Mutations in an antibody Fv designed against a DUF433 protein

The target is a DUF433 domain-containing protein from Nitrospirota, possibly a single domain of it: MSLNELRPDLLTLTAQGSIRIAETRITIESIIQGFRDGATPEEICQDFPALSLAQVYDVLAFYLTHQDAVESYLREQAQAAAGIRQELQVRHTTFLTNLRQRLTTRRSAAAPHA

The starting Fv pairs a heavy chain (HC) with a light chain (LC): VH: QVELVQSGAEVKKPGESLKISCKGSGYDFSKSTIGWVRQAPGKGLEWMGIIFPGNSKIRYSPSFQGQVTISADKSISTAYLQWSSLKASDTAMYYCARMPSYSELIDEDYWGQGTLVTVSS VL: DIALTQPASVSGSPGQSITISCTGTSSGFNRDSYVSWYQQHPGKAPKLMIYEFTKRPSGVSNRFSGSKSGNTASLTISGLQAEDEADYYCSSSHLRRGKSVFGGGTKLTVL

Predicted structure:
């Protein structure tokens, strides 16, 4: 049972696996990150004018009630993003390693940002 | 089906006040976001501001903050754009539009037909 | 601090594909940024062609597609037709703080 099925009136799951708040394009991550950064529900509501204050409080209450499950979801979203960065970094490192090997015998042929 | 109908063209003098309207139908007005857009003759589109009628929040573009007032009346599904003192530089076409970028519920977009405001001496 | 840059004009012949670019600030588009594309014929209100970078509203031809790469959102029109001749605007909306901006517009001429 996914998180959105616990509160289908509050949470919507997209085809890409992102959890959005009700009918808006605002993600649950954005609300929870504001809360973790010490913002009040009123400050969060001010930052996201598409949400009512009641919705912000409802999302935060949901988070605190289902904190382990929501934290697991947040880790999954962060891991997907980190995997993309890691793949790009590997390709960049391979390019630089190949370039360095071709140039190592001269030592005077260093690229400024290779 | 979905429709935004704006009030008619206006011819005004500098210093006069004006309030133009945008009435929505065919959808839940309180769950939409309405933007106002200016287009001066022969020029591009400019966002003036947006209103979230469900919670009455308003966000103005910096160039229009303090220059106009945006409001809505949910009971009659109508958004408003208002000047307290018109200038000749306010001569333009004014559109209202549903803002797709703020709601997952919008499968279609509708613009009002426009309200031409002419301000001259 | 988003400003959007579009080419002033673009042209193509019937049947060709063309692409109109919309480039934001150097920081790129983030998770709270949403880009839409609008078509405007002379004397008419704008019409939404693409929302959320890539999605088409009901009633918009699949000849219109949107994409995103880094700082750039793109509108592609395939199978160019005479009625596609219009002005095209990108618009960026930011869910945080409710800011929106239009690009300067691109005039498409069908040769």
């Amino acid at each position: 049972m996914s998180l959105n099925e616990l509160r289908p009136d509050l949470l919507t799951l997209t085809a890409q696996g992102s959890i959005r708040i009700a009918e808006t394009r605002i993600t649950i991550e954005s609300i929870i990150q504001g809360f973790r950064d010490g913002a009040t529900p009123e400050e969060i509501c001010q930052d996201f004018p598409a949400l009512s204050l009641a919705q912000v409080y409802d999302v935060l209450a949901f988070y605190l009630t289902h904190q382990d499950a929501v934290e697991s979801y947040l880790r999954e979203q962060a891991q997907a993003a980190a995997g993309i960065r890691q793949e790009l970094q590997v390709r960049h490192t391979t390019f630089l390693t190949n370039l360095r090997q071709r140039l190592t015998t001269r030592r005077s042929a260093a690229a400024p940002h290779a | 089906q979905v429709e935004l109908v704006q009030s008619g063209a206006e011819v005004k003098k500098p210093g006069e006040s004006l309030k133009i309207s945008c009435k929505g139908s065919g959808y839940d007005f309180s769950k939409s976001t309405i933007g106002w857009v200016r287009q001066a003759p022969g020029k591009g589109l400019e966002w003036m501001g947006i209103i979230f009628p469900g919670n009455s929040k308003i966000r103005y573009s910096p160039s229009f903050q303090g220059q106009v007032t945006i409001s809505a009346d949910k009971s009659i599904s109508t958004a408003y754009l208002q000047w307290s003192s018109l200038k000749a530089s306010d001569t333009a076409m004014y559109y209202c539009a549903r803002m797709p970028s703020y709601s997952e519920l919008i499968d279609e977009d509708y613009w009002g037909q426009g309200t031409l405001v002419t301000v001259s001496s | 601090d988003i400003a959007l840059t579009q080419p002033a004009s673009v042209s193509g012949s019937p049947g060709q594909s063309i692409t109109i670019s919309c480039t934001g600030t150097s920081s790129g588009f983030n998770r709270d940024s949403y880009v839409s594309w609008y078509q405007q014929h002379p004397g008419k209100a704008p019409k939404l062609m693409i929302y959320e970078f890539t999605k088409r509203p009901s009633g918009v031809s699949n000849r219109f597609s949107g994409s995103k790469s880094g700082n750039t959102a793109s509108l592609t029109i395939s199978g160019l037709q005479a009625e596609d001749e219009a002005d095209y605007y990108c618009s960026s909306s930011h869910l945080r703080r409710g800011k929106s901006v239009f690009g300067g517009g691109t005039k498409l001429t069908v040769l």

The site on the target comprises strand residue R20, loop residues E23, R25 to T27 and F48 to L51, and helical residues E29, S30 and C45 to D47. Antibody residues carry an HC or LC prefix, and unprefixed residues belong to the target. Numbering is sequential along each chain. All structures and binding effects are computed, and however credible they seem, none has been measured.

The first candidate, HC I106T/LC Y34Q, is predicted to bind worse than the start. It places polar side chains where CDR-H3 has an aliphatic one and CDR-L1 an aromatic one. Neither design has a reliable position on the target, so contacts cannot explain the difference.

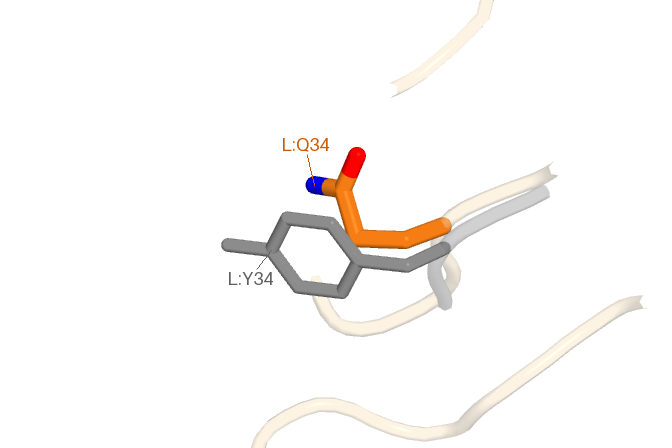
LC Y34Q is shown with the old binder laid onto the new pose, the old side chain gray and the new orange; target residues, blue in close-ups, are too distant to appear. Here and below, any dashes link polar atoms that lie close in one sampled model; a bond that most other predictions lack is treated as absent in the text.

HC S103W/LC R31N is also a poorer predicted binder than the start. It adds a bulky ring to CDR-H3 and removes a positive charge from CDR-L1, but the binding mode remains uncertain and the cause unclear.

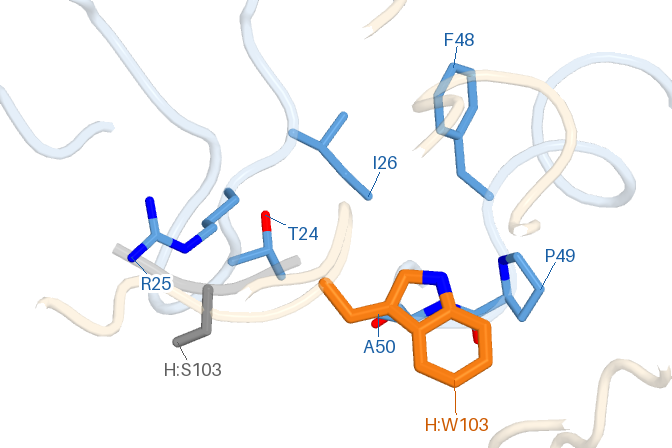
HC S103W is shown near target T24 to I26 and F48 to A50, with the old binder laid onto the new pose.

With HC S103A/LC R97G, the modelled interface improves, and this candidate becomes the current lead. A defined pose emerges, with backbone hydrogen bonding between HC A103 in CDR-H3 and R25, and between the main chains of LC G97 in CDR-L3 and D47. Small residues may let both loops approach closely, although the two contributions cannot be separated.

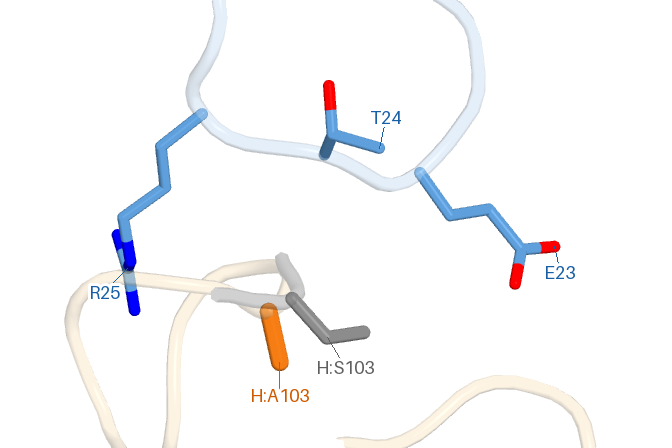
HC S103A is shown beside target E23, T24 and R25.

LC K55E is expected to hurt greatly. In the current lead, this CDR-L2 lysine lies near the similarly charged R20, so glutamate looks attractive, yet the mutant no longer settles into a dependable pose. Local charge pairing does not explain this result.

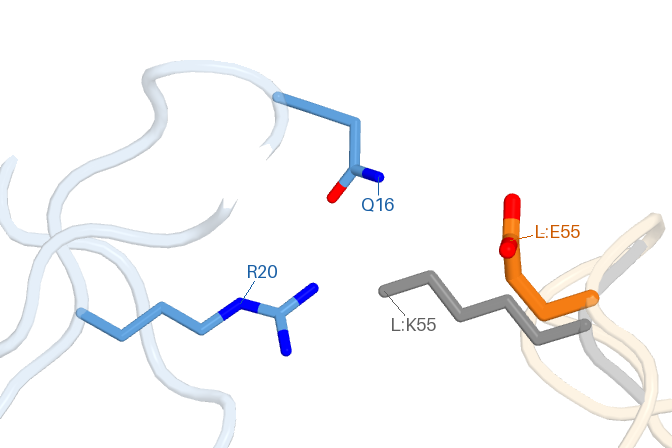
LC K55E is overlaid on the earlier pose near target Q16 and R20.

HC R59F/LC E52Q is predicted to bind far worse. HC R59 in CDR-H2 hydrogen bonds to the Q46 backbone and rests against P49, while LC E52 in CDR-L2 forms salt bridges with R20 and R25. Phenylalanine cannot donate that hydrogen bond and glutamine has no charge, so either loss could explain why the pose becomes uncertain.

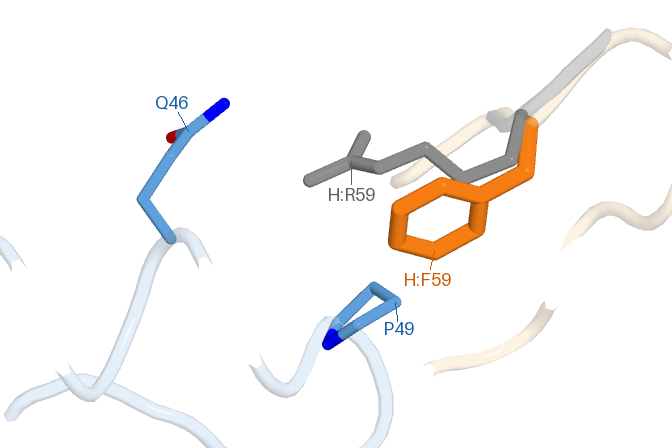
HC R59F is overlaid on the earlier pose beside target Q46 and P49.

HC S101E gives a better predicted binder and is carried forward. Both serine and glutamate at this CDR-H3 position only graze R25. No new salt bridge appears, so the gain may reflect longer-range attraction between the carboxylate and the arginine.

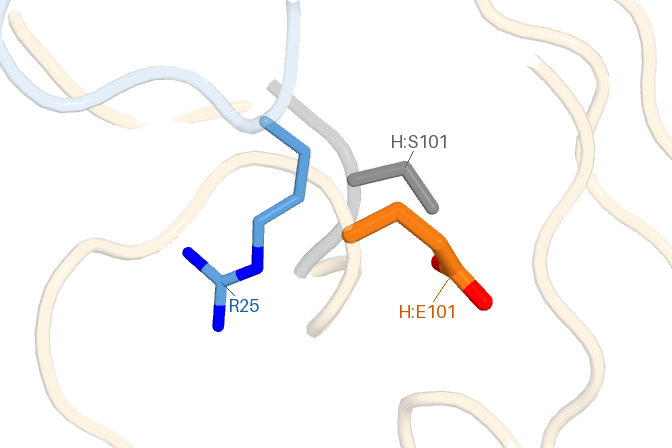
HC S101E is shown with target R25.

The modelled interface deteriorates sharply with LC N30G/LC G97R. The restored arginine keeps the main-chain hydrogen bond to D47 and adds a salt bridge to it, but the pose shifts, and LC D32 and LC L95 lose their packing against F48. The new ion pair apparently fails to compensate. LC position 30 has no persistent target contact in either design, though glycine there could loosen CDR-L1 and share responsibility.

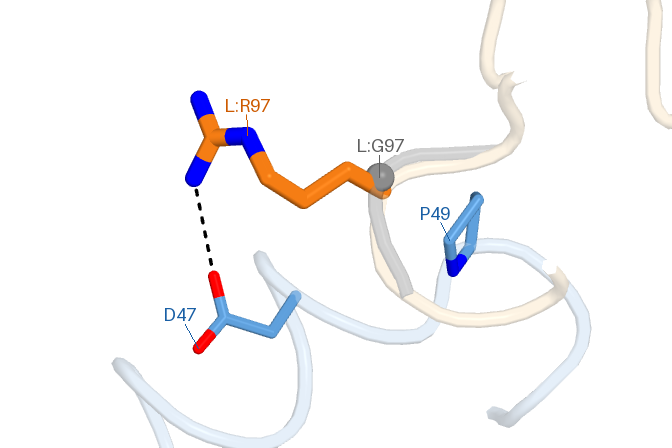
LC G97R is shown with target D47 and P49.

HC I106F/LC D32S is a much poorer predicted binder. In the current lead, HC I106 only brushes R25, whereas LC D32 in CDR-L1 hydrogen bonds to S30 and lies against F48. The mutant cannot be placed reliably. Serine may be too short to preserve those contacts, or phenylalanine may crowd CDR-H3.

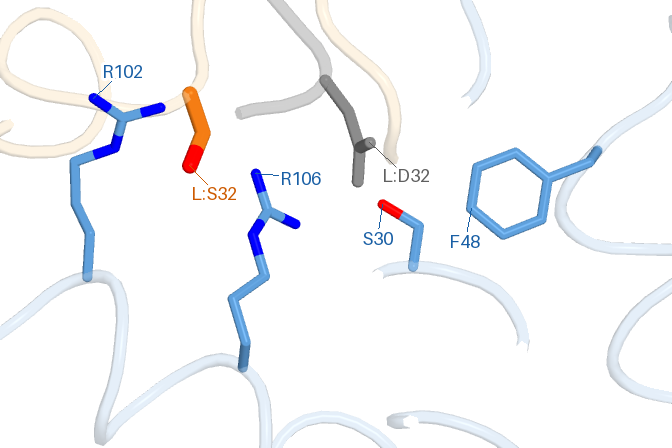
LC D32S is overlaid on the earlier pose with target S30, F48, R102 and R106.

LC E52R/LC L95W is expected to hurt severely, and its pose is poorly defined. The first mutation puts a positive charge where glutamate pairs with R20 and R25. The second puts a large indole where a CDR-L3 leucine fits against R25, I26 and F48. Repulsion and crowding are both plausible causes.

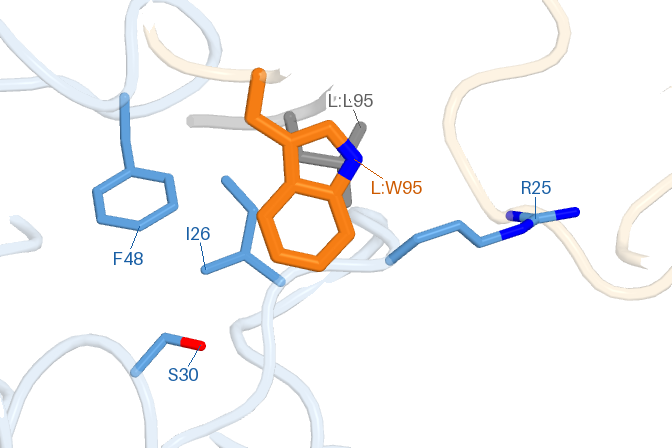
LC L95W is overlaid on the earlier pose among target R25, I26, S30 and F48.

For LC N30L/LC G98A, predicted binding is far worse. LC N30 makes no lasting target contact and LC G98 only skims D47 and P49, so direct contacts say little about why the pose becomes unreliable. Asparagine and glycine both tolerate unusual backbone angles and may help shape CDR-L1 and CDR-L3.

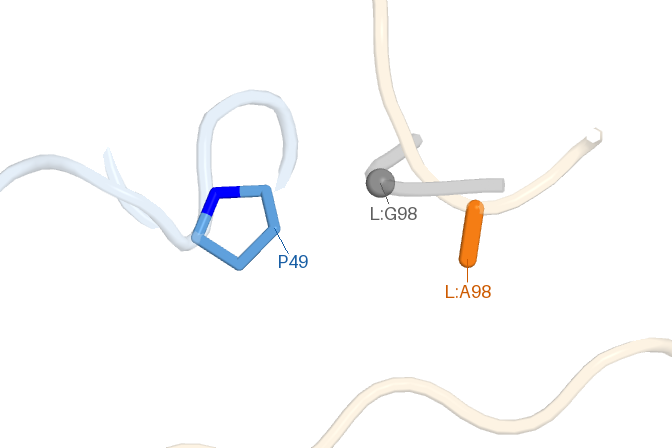
LC G98A is overlaid on the earlier pose near target P49.

HC P53L/LC L95V is predicted to bind better and becomes the current lead. Valine retains leucine's packing against R25, I26 and F48, while HC position 53 in CDR-H2 has no consistent target contact before or after. The hydrogen bond between HC A103 and R25 disappears, as does the packing of LC D32 against F48, so the contacts do not account for the gain. A subtle change in the fit of either loop is possible.

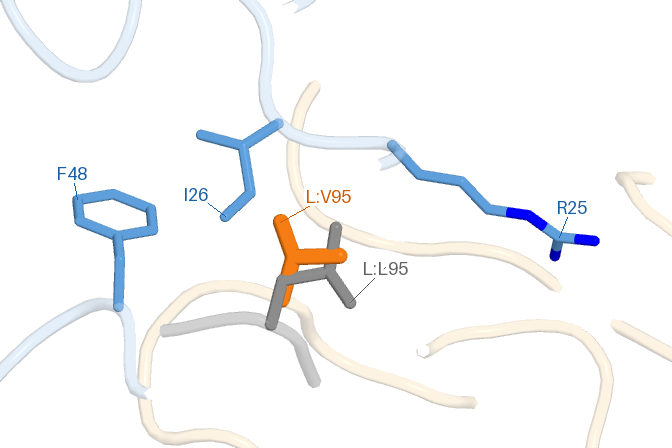
LC L95V is shown against target R25, I26 and F48.

HC F52Y leaves predicted binding essentially unchanged and is not retained. Either ring at this CDR-H2 position lies against P49 and A50, suggesting that the hydroxyl adds little. LC Y34 gains packing against R20 without evident net benefit.

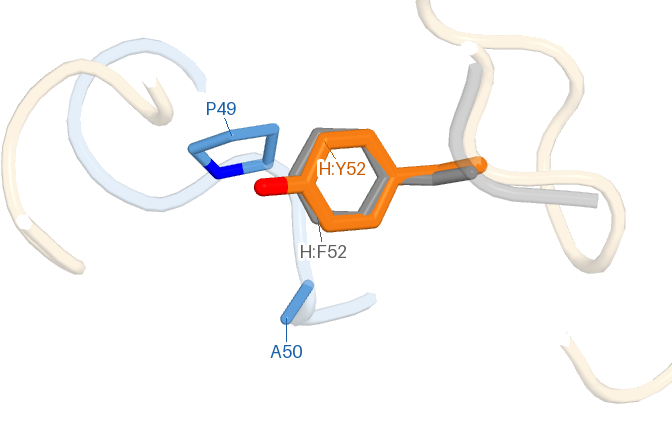
HC F52Y is shown beside target P49 and A50.

With LC E52D, the modelled interface deteriorates markedly. Aspartate keeps the salt bridge to R25 but loses the one to R20, along with the packing against R25. Elsewhere, LC R96 loses its salt bridge to D47. Because the charge is conserved, the extra methylene of glutamate appears necessary to reach both arginines.

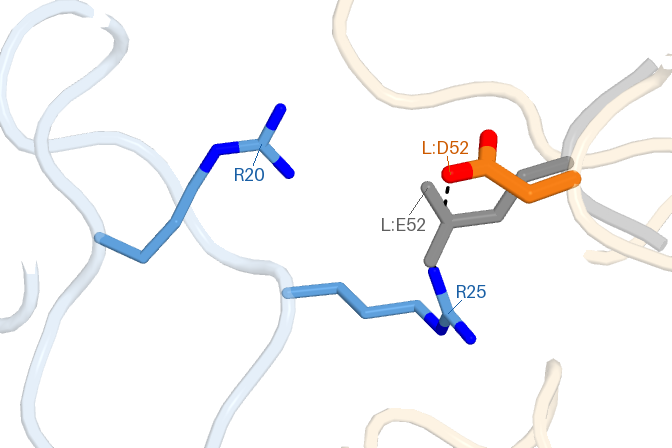
LC E52D is shown with target R20 and R25.

HC E101A is expected to hurt. The glancing contact with R25 vanishes, and new contacts from HC N55 to the L51 backbone and from HC L105 to E23 do not make up for the change. Glutamate thus outperforms both serine and alanine here, consistent with a useful negative charge near R25.

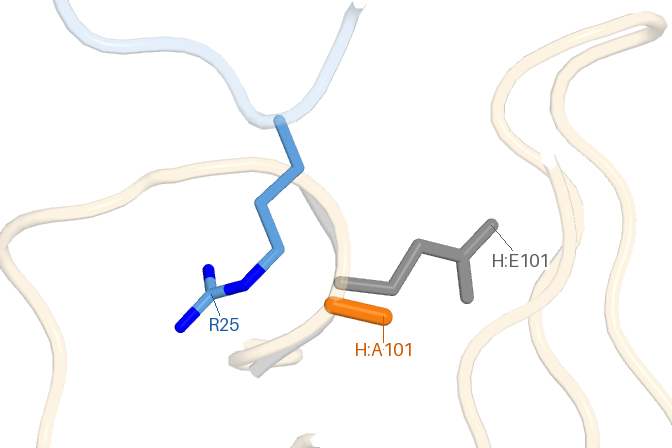
HC E101A is shown with target R25.

HC L105E/LC R96F yields a far poorer predicted binder with no clear binding mode. In the current lead, LC R96 in CDR-L3 forms a salt bridge with D47 and leans on F48; phenylalanine could replace only the packing. HC L105 in CDR-H3 has just marginal contact with R25, but another acid in that loop may also contribute to the decline.

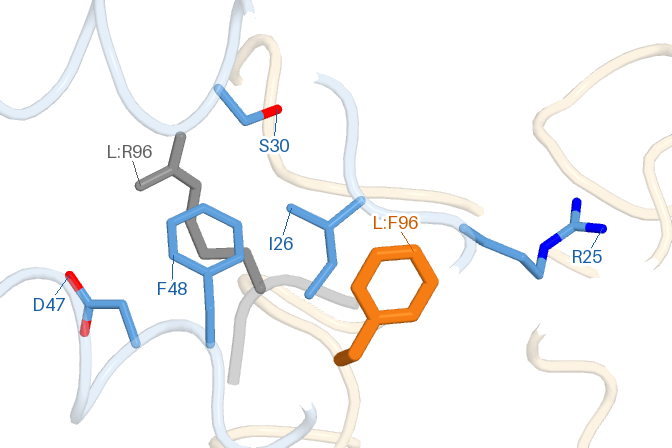
LC R96F is shown with target R25, I26, S30, D47 and F48.

LC Y34T is predicted to bind much worse. The tyrosine hydrogen bonds to R20 and the R25 backbone and also lies against R25, whereas threonine maintains no target contact. The salt bridge from LC E52 to R20 and the packing of LC R31 against E29 are lost too. HC N55 gains a hydrogen bond to the L51 backbone and HC L105 gains packing against E23 and T24, but these seem poor substitutes for the reach of the phenol ring.

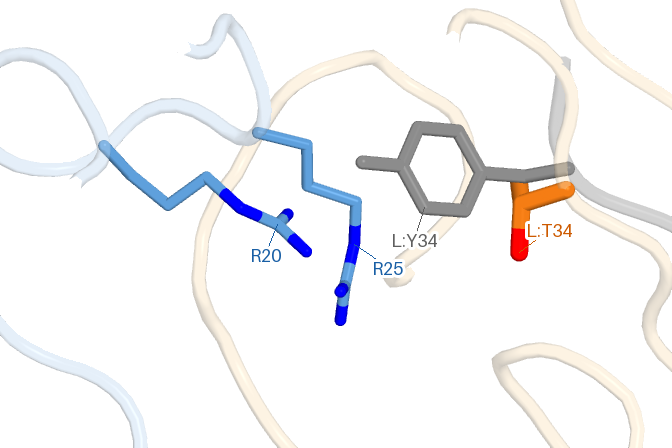
LC Y34T is shown with target R20 and R25.

The best design overall carries HC P53L/S101E/S103A and LC L95V/R97G. It is predicted to bind far better than the start, and its interface is modelled with confidence.

Its sequence is: VH: QVELVQSGAEVKKPGESLKISCKGSGYDFSKSTIGWVRQAPGKGLEWMGIIFLGNSKIRYSPSFQGQVTISADKSISTAYLQWSSLKASDTAMYYCARMPEYAELIDEDYWGQGTLVTVSS VL: DIALTQPASVSGSPGQSITISCTGTSSGFNRDSYVSWYQQHPGKAPKLMIYEFTKRPSGVSNRFSGSKSGNTASLTISGLQAEDEADYYCSSSHVRGGKSVFGGGTKLTVL

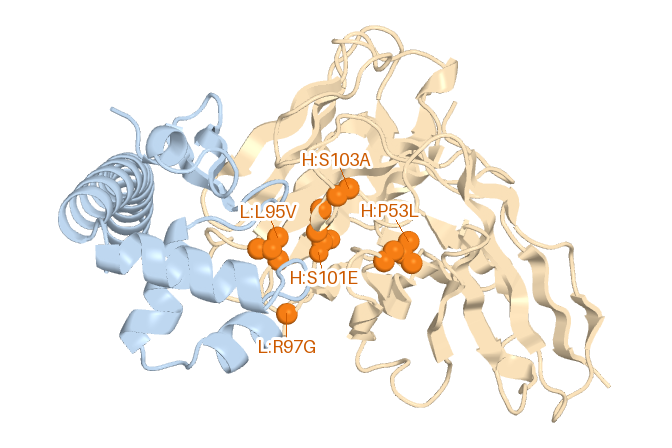
The whole final complex is shown with the target pale blue, the binder pale orange and the side chains that differ from the start as orange spheres.

The predictions favor a binder that engages two patches on this target. At R20 and R25, they favor a long acidic side chain at LC E52 and a hydrogen-bonding aromatic at LC Y34, with a further acid nearby at HC E101. Single mutations support all three choices.

Along Q46 to L51, the preferred model combines packing with polar contacts, many to the target backbone. Compact, hydrophobic LC V95 meets I26 and F48, LC R96 pairs with D47, and LC G97 bonds to the D47 backbone. Phenylalanine or tyrosine at HC position 52 covers P49 and A50, while HC N55, HC K57 and HC R59 hydrogen bond to the main chain. Nearby, LC D32 bonds to S30. Support for these choices is less direct, coming mostly from paired mutations or the modelled structure alone.

The predictions argue against shortening LC E52 or LC Y34 and against reversing the charge of LC K55. More tentatively, they disfavor added bulk at LC positions 95, 97 and 98, replacement of LC N30, and loss of the arginines HC R59 and LC R96. A potential new salt bridge appears to be a poor trade if the surrounding packing is disturbed.